User: The target is a cytoplasmic protein from Eubacteriales, possibly one domain of it.

Target sequence: MKIKDLLPIGSIVRLQNGQKRLMITGVLQSKEDELDKQYDYLGILYPEGHIGGDFQYLFNHEDIDEIVFRGYEDQERQVFLNKLVGLYHQ

Starting minibinder: DDDDDDVSLVFGIAWIDGKLVIRKFKVDGDTLTISMNVFPEDSNDYTTYEFDYDLSAYDEKTKKKQIRKIARYFRDNAEEILAEAEAEQ

Computed backbone of the complex, before any changes:
Amino acid sequence: MKIKDLLPIGSIVRLQNGQKRLMITGVLQSKEDELDKQYDYLGILYPEGHIGGDFQYLFNHEDIDEIVFRGYEDQERQVFLNKLVGLYHQ
Amino acid sequence: DDDDDDVSLVFGIAWIDGKLVIRKFKVDGDTLTISMNVFPEDSNDYTTYEFDYDLSAYDEKTKKKQIRKIARYFRDNAEEILAEAEAEQ
Repeated sequence: MKIKDLLPIGSIVRLQNGQKRLMITGVLQSKEDELDKQYDYLGILYPEGHIGGDFQYLFNHEDIDEIVFRGYEDQERQVFLNKLVGLYHQ
Repeated sequence: DDDDDDVSLVFGIAWIDGKLVIRKFKVDGDTLTISMNVFPEDSNDYTTYEFDYDLSAYDEKTKKKQIRKIARYFRDNAEEILAEAEAEQ
């Protein structure tokens, strides 16, 4: 998956075989005990929001079955993505 | 589908001492490499500080535990690590 195809934070998705919706709150994140495995997204429960560490979910773009809502995009976000493109050579 | 993995410790993108820092991780055999890629406020240019950790003294079970310990050290001491790296430049 390329950086240009990342969904914006605030996007609401549903994962394959899942019924609960998630809101994307982060990108390009790793777990502390598997640092060399990077996930595309960090999500929290929709609509409950951040309710603790046990309800934070790491997943990849291919795990998404439905994009319910695409989050806010502007030039500030594009500047951030350009930094990622440069860093990851994508 | 909900991911049941514990995500209380998430590493990568951070805000350290007022700067955007993107950390990249690579494990290649017995070497863990952590890079801190530090972006100035108004630039897409970045400075990279690299940290190598030799894990050859550990068996595979202990290696995984040591990697987790190093990750926690970077999380808990991020400002100090950045300050020391910048001072060496």

All structures and binding effects discussed here are computed predictions, not experimental measurements.

What happens in the first trial, with the binder mutations L9->I, G12->R and V27->I?

Reply: The modelled interaction gets stronger, and this design becomes the template, the best so far, on which further mutations are made. Binder position 9 trades target E32 for the nonpolar L42 and L58, which suit isoleucine. Where glycine only grazes target L28, R12 hydrogen-bonds to that residue's backbone and to target S30 and Q38. Binder I27 stays against target D36. The new contacts plausibly help, though no mutation can be credited alone.

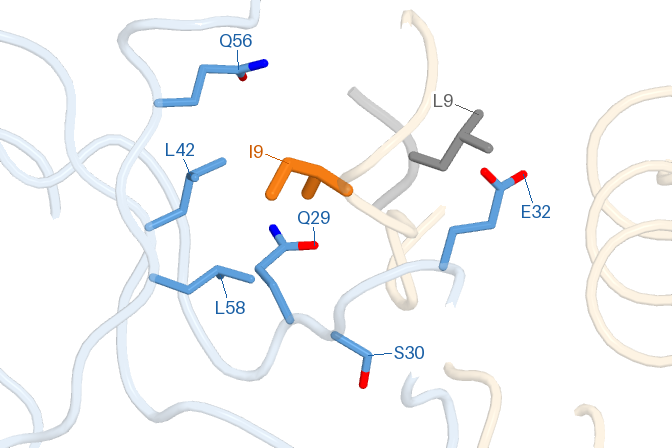
L9->I near target E32, L42 and L58, with the old side chain gray, the new one orange and target residues blue. Throughout, dashed lines are the polar contacts of just the one model drawn; the description keeps to bonds found in a majority of the models.

User: What about F39->N, I67->N and A71->T?

Reply: Predicted binding is much weaker, and the binder cannot be placed reliably. In the template, F39 lies against target K83 and L87, while binder I67 and A71 meet target L35. Polar replacements probably suit these nonpolar contacts poorly.

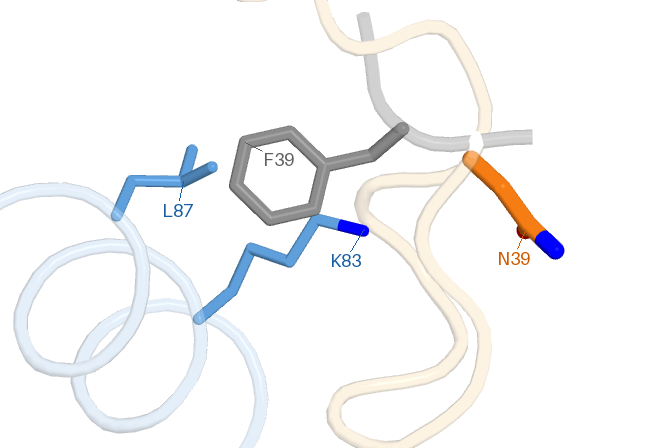
F39->N beside target K83 and L87.

User: How does the trial with S8->I, I27->L and Y46->R turn out?

Reply: It weakens the modelled interaction. Binder I8 adds contact with target E32 and binder R46 still meets target L87, but binder L27 mostly withdraws from target D36. Binder R12 also loses its hydrogen bond to target Q38, so the losses may outweigh the gain.

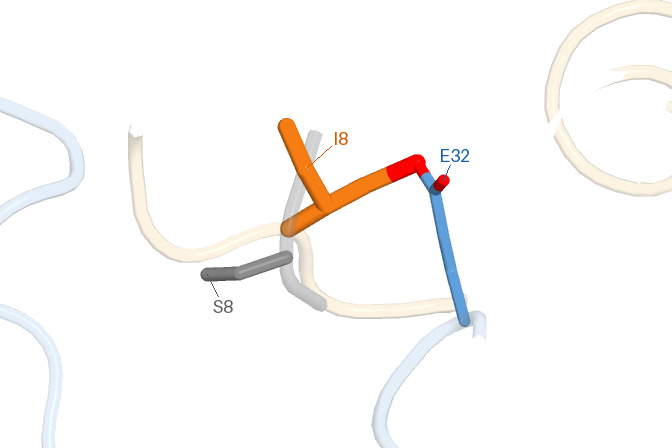
S8->I beside target E32.

User: And L20->V, I22->L and S43->Q?

Reply: The computed interaction becomes far weaker. Binder L22 reaches target L84 and Y88 as well as L87, and the backbone of binder Q43 bonds to target K83. However, shortening binder residue 20 exchanges target F80 for K83. Giving up that aromatic partner may be the larger effect.

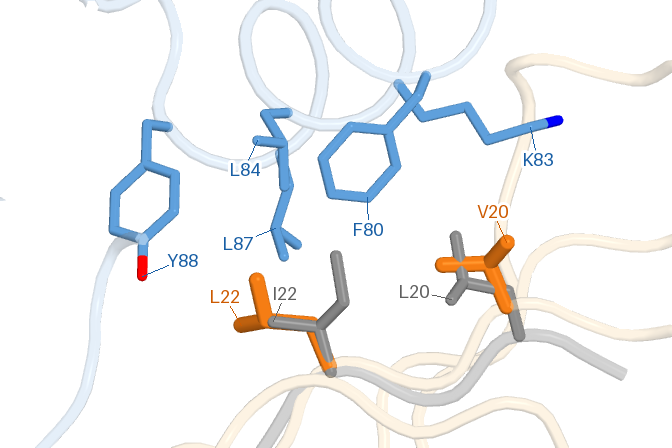
I22->L and L20->V among target F80, K83, L84, L87 and Y88.

User: What do V10->L, R68->Y and R72->Q do?

Reply: They make predicted binding weaker. Both binder arginines form salt bridges with target E32 in the template, and their neutral replacements cannot, a likely cost beside an acidic residue. Binder L10 keeps its backbone hydrogen bond with target S30 but no longer nestles against it.

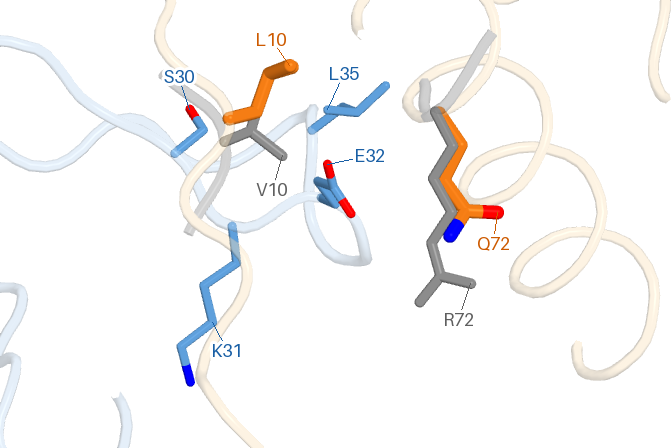
V10->L and R72->Q near target S30, E32 and L35.

User: What comes of R12->I, L20->F and Y46->L?

Reply: A much weaker modelled interaction. Binder I12 touches target L28 and Q29, but its side chain cannot make arginine's hydrogen bonds. Binder residue 46 also lets go of target L87. Binder F20 keeps target F80 and adds K83, apparently too little to compensate.

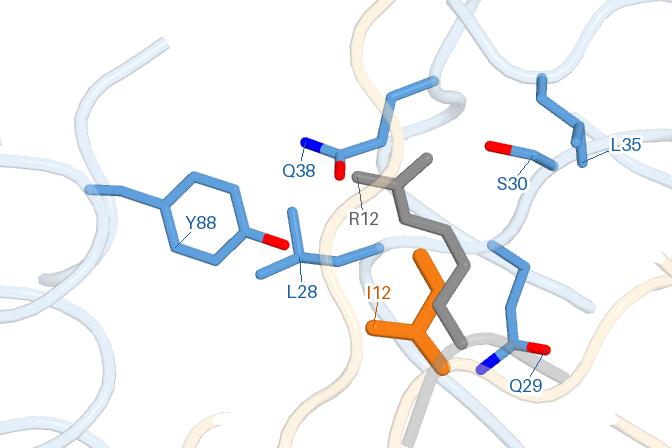
R12->I near target L28, Q29, S30 and Q38.

User: How do S8->Y and N37->M fare?

Reply: Computed binding weakens sharply. Binder Y8 retains the backbone bond with target E32, and binder M37 still rests on target L87. Elsewhere, binder K24 loses its hydrogen bond to the backbone of target L87, and binder V10 loosens against target S30, so the harm may be indirect.

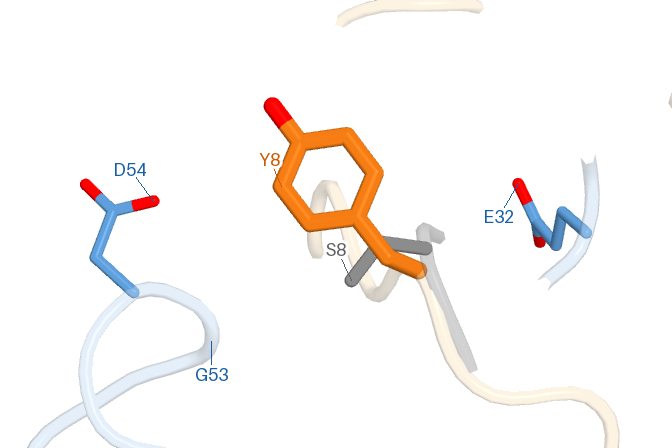
S8->Y with target E32, G53 and D54.

User: What about a trial of D6->E and S8->G?

Reply: The modelled interaction is essentially unchanged, so the template stays. Binder E6 only brushes target E32, where D6 has no lasting contact. Binder G8 keeps the backbone pairing with target E32 and adds a hydrogen bond to it, without evident net benefit.

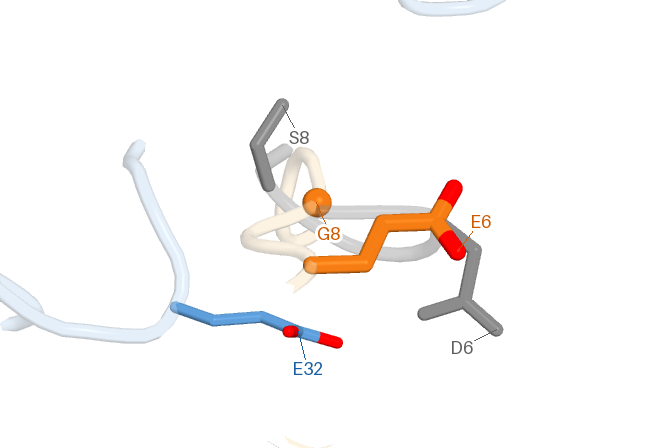
S8->G and D6->E beside target E32.

User: And I9->Y, R12->H and I22->F?

Reply: Predicted binding gets weaker. Binder Y9 adds target K31 and Q56, and binder F22 adds target L84. Binder H12 preserves the hydrogen bonds to target S30 and Q38 but not the one to the L28 backbone. That loss may matter, though the contacts give no clear explanation.

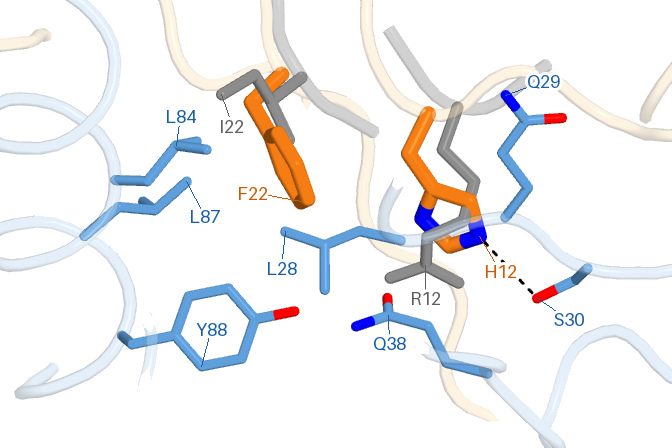
R12->H and I22->F with target L28, S30, Q38, L84 and L87.

User: What follows from I27->D and F39->Y?

Reply: The modelled interaction weakens greatly. Binder D27 replaces a nonpolar contact with a negative charge beside target D36, which probably repels it. Binder residues 39 and 46 both lose target L87, and binder R12 loses its bond to target Q38.

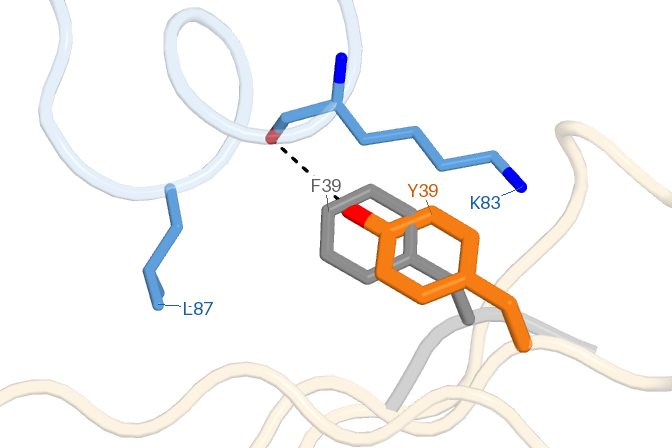
F39->Y beside target K83 and L87.

User: How about K26->L, I27->A and R72->K?

Reply: This trial gives far weaker computed binding. Binder positions 26 and 27 keep similar contacts with target D36, but binder K72 loses the salt bridge to target E32. Lysine retains the charge, so arginine's longer reach may be what counts here.

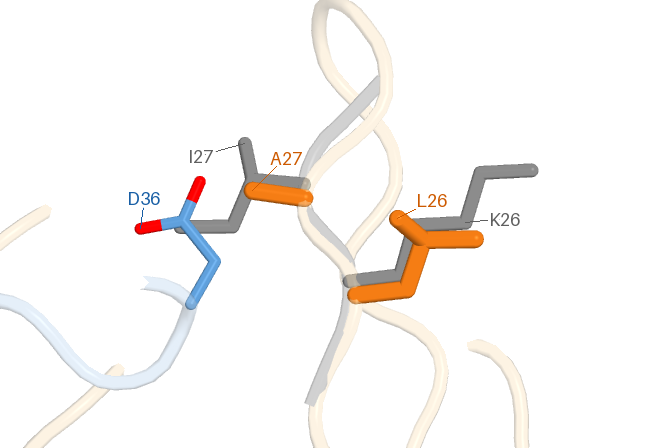
I27->A and K26->L beside target D36.

User: What do V7->P, V10->A and Y46->W do?

Reply: They strengthen the modelled interaction, and all three enter the template. Binder W46 covers target G86 as well as L87, plausibly thanks to its broader ring system. Binder A10 gives up target L35 but keeps its backbone bond with target S30. Binder P7, like valine, only skims target E32, though it might stiffen the loop. Their separate contributions are unknown.

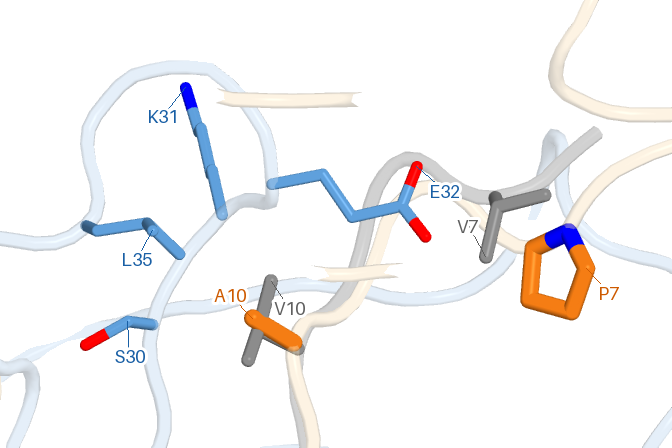
V10->A and V7->P near target S30, E32 and L35.

User: And K24->M with I34->V?

Reply: Predicted binding becomes much weaker, and the binder shifts on the target. Binder M24 still touches target L87, but loses lysine's hydrogen bond to that backbone and the contact with target Y88. Binder I9 leaves target L42 and L58. Binder residue 34 has no stable target contact in either form, though it could affect the fold.

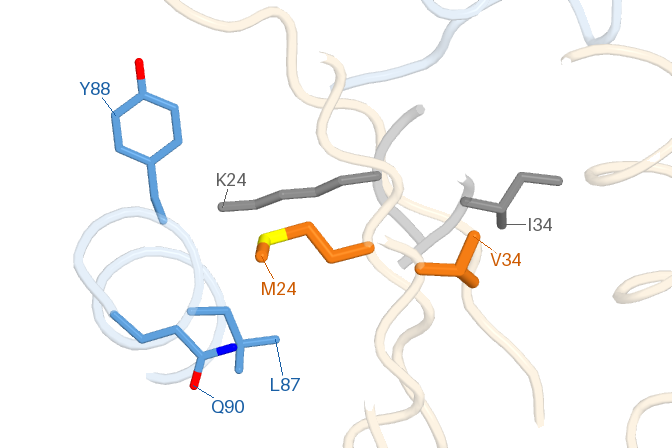
K24->M and I34->V with target L87, Y88 and Q90.

User: What happens with R12->I and S43->L?

Reply: The computed interaction is far weaker, and the binder again sits differently. Binder L43 gains target V79 and F80, but binder I12 loses the hydrogen bonds to target Q29, S30, L35 and Q38. Both trials containing R12->I fare badly, suggesting that this polar network matters.

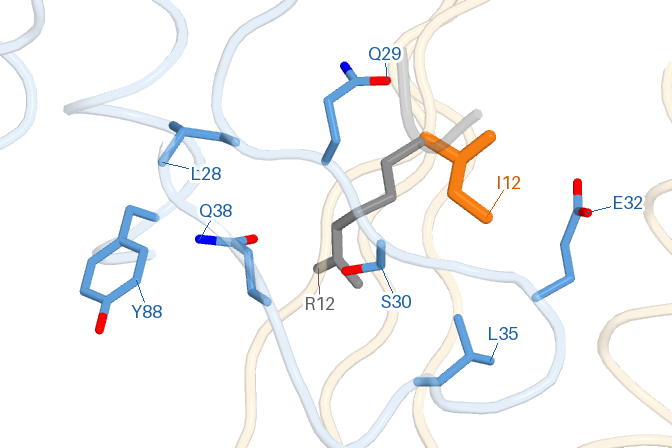
R12->I near target Q29, S30, L35 and Q38.

User: How do D1->K and N37->M turn out?

Reply: Modelled binding weakens. Binder residue 1 has no persistent target contact before or after. Binder M37 stays on target L87, but binder K24 loses its bond to that backbone, as in the earlier N37->M trial. Asparagine may help leave the lysine well placed.

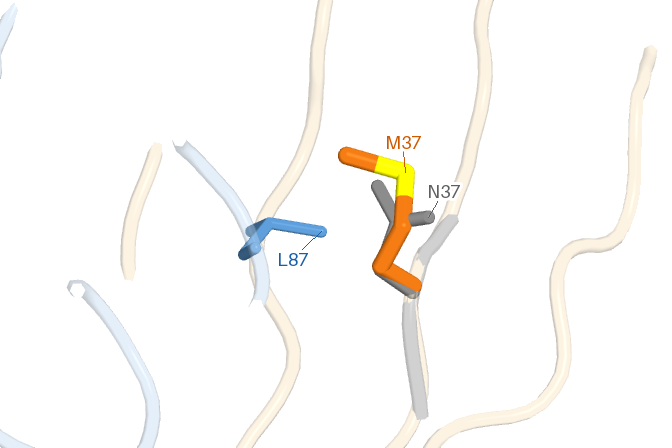
N37->M beside target L87.

User: What about A10->L, I22->V and K24->M?

Reply: The predicted interaction is weaker. Binder L10 adds target L35, and binder V22 keeps target L87. Binder M24 lies against target L87 and Y88 without lysine's hydrogen bond, binder I27 loses target D36, and binder D6 nears the like-charged target D54. Any of these last changes could contribute.

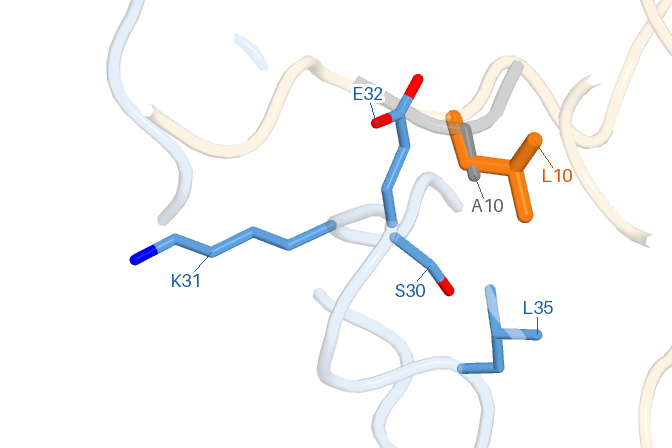
A10->L near target S30, E32 and L35.

User: And K24->Y with L32->W?

Reply: That pair leaves the modelled interaction much weaker. Binder Y24 touches target L87 and Y88 but lacks lysine's bond to the backbone. Binder W32 loses leucine's contact with target L35, perhaps because it is too bulky to settle there.

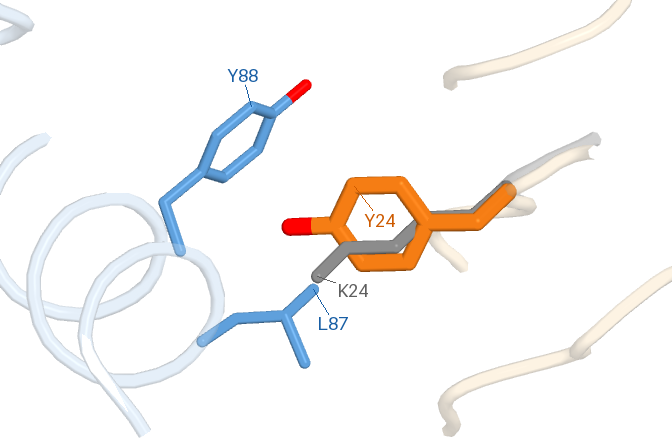
K24->Y beside target L87 and Y88.

User: What comes of S8->G with L32->F?

Reply: The modelled interaction gets stronger, and both mutations join the template. Binder G8 adds a hydrogen bond from its backbone to target E32, binder F32 keeps target L35, and binder P7 gains target D33, although binder R12 and A71 lose contacts with target L35. S8->G makes no clear difference alongside D6->E, so phenylalanine or the changed template may matter, but neither is tested alone.

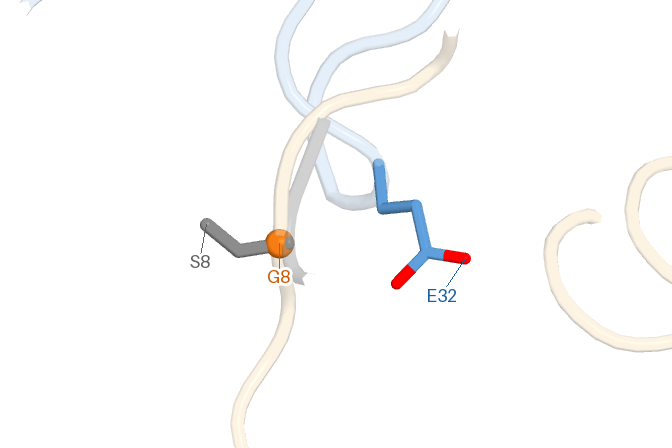
S8->G beside target E32.

User: How does A10->L with K24->M fare?

Reply: Computed binding gets weaker. Binder L10 gains target L35 and keeps the backbone bond with target S30, but fits less closely against that serine. Binder M24 again forfeits the hydrogen bond to target L87. Every replacement of K24 loses this bond and fares worse, though always alongside other mutations.

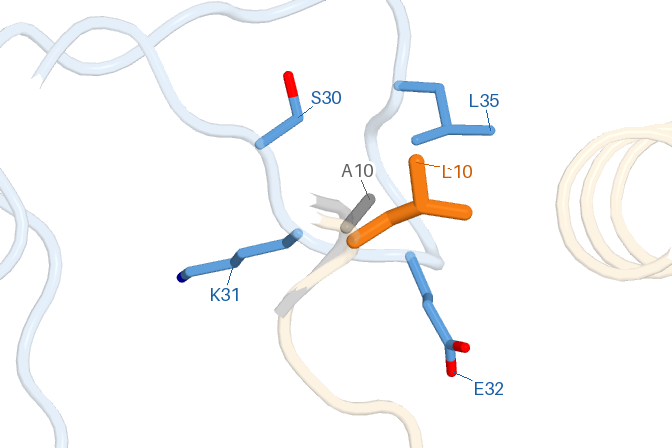
A10->L with target S30, K31, E32 and L35.

User: Which design is best overall, and what does this target want from a binder?

Reply: The best carries V7->P, S8->G, L9->I, V10->A, G12->R, V27->I, L32->F and Y46->W. Its predicted interaction is far stronger than the starting design's, and its interface is modelled with confidence.

Final sequence: DDDDDDPGIAFRIAWIDGKLVIRKFKIDGDTFTISMNVFPEDSNDWTTYEFDYDLSAYDEKTKKKQIRKIARYFRDNAEEILAEAEAEQ

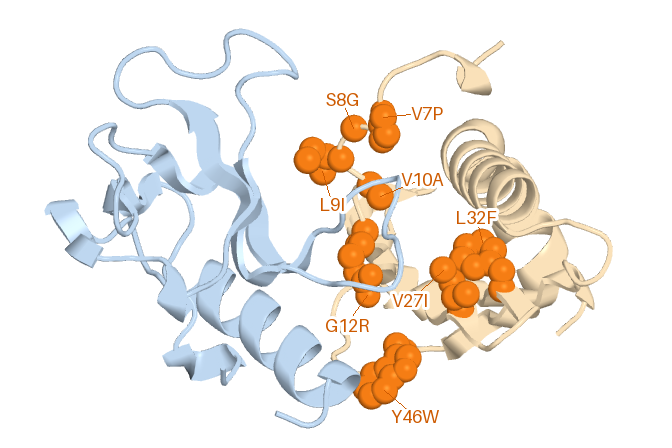
The final complex, with the target pale blue, the binder pale orange and side chains that differ from the start as orange spheres.

Because the mutations come in groups, preferences at single positions are inferences. The predictions favor a binder loop that pairs its backbone with target S30 and E32, with small residues at binder positions 8 and 10. In that loop, isoleucine at 9 meets target L42 and L58, and arginine at 12 hydrogen-bonds to target S30 and Q38. They also favor nonpolar binder residues at 25, 32 and 67 around target L35, isoleucine at binder 27 against target D36, and binder arginines at 68, 72 and 75 near target E32.

Along the target helix from F80 to Y88, the predictions favor a nonpolar surface made of binder I13, L20, I22, F39 and W46, with binder N37 retained and binder K24 bonding to the backbone of target L87. They disfavor polar replacements at nonpolar contacts, a negative charge beside target D36, and giving up binder R12, K24 or R72. Larger side chains that touch more of the target do not reliably make up for lost hydrogen bonds and salt bridges.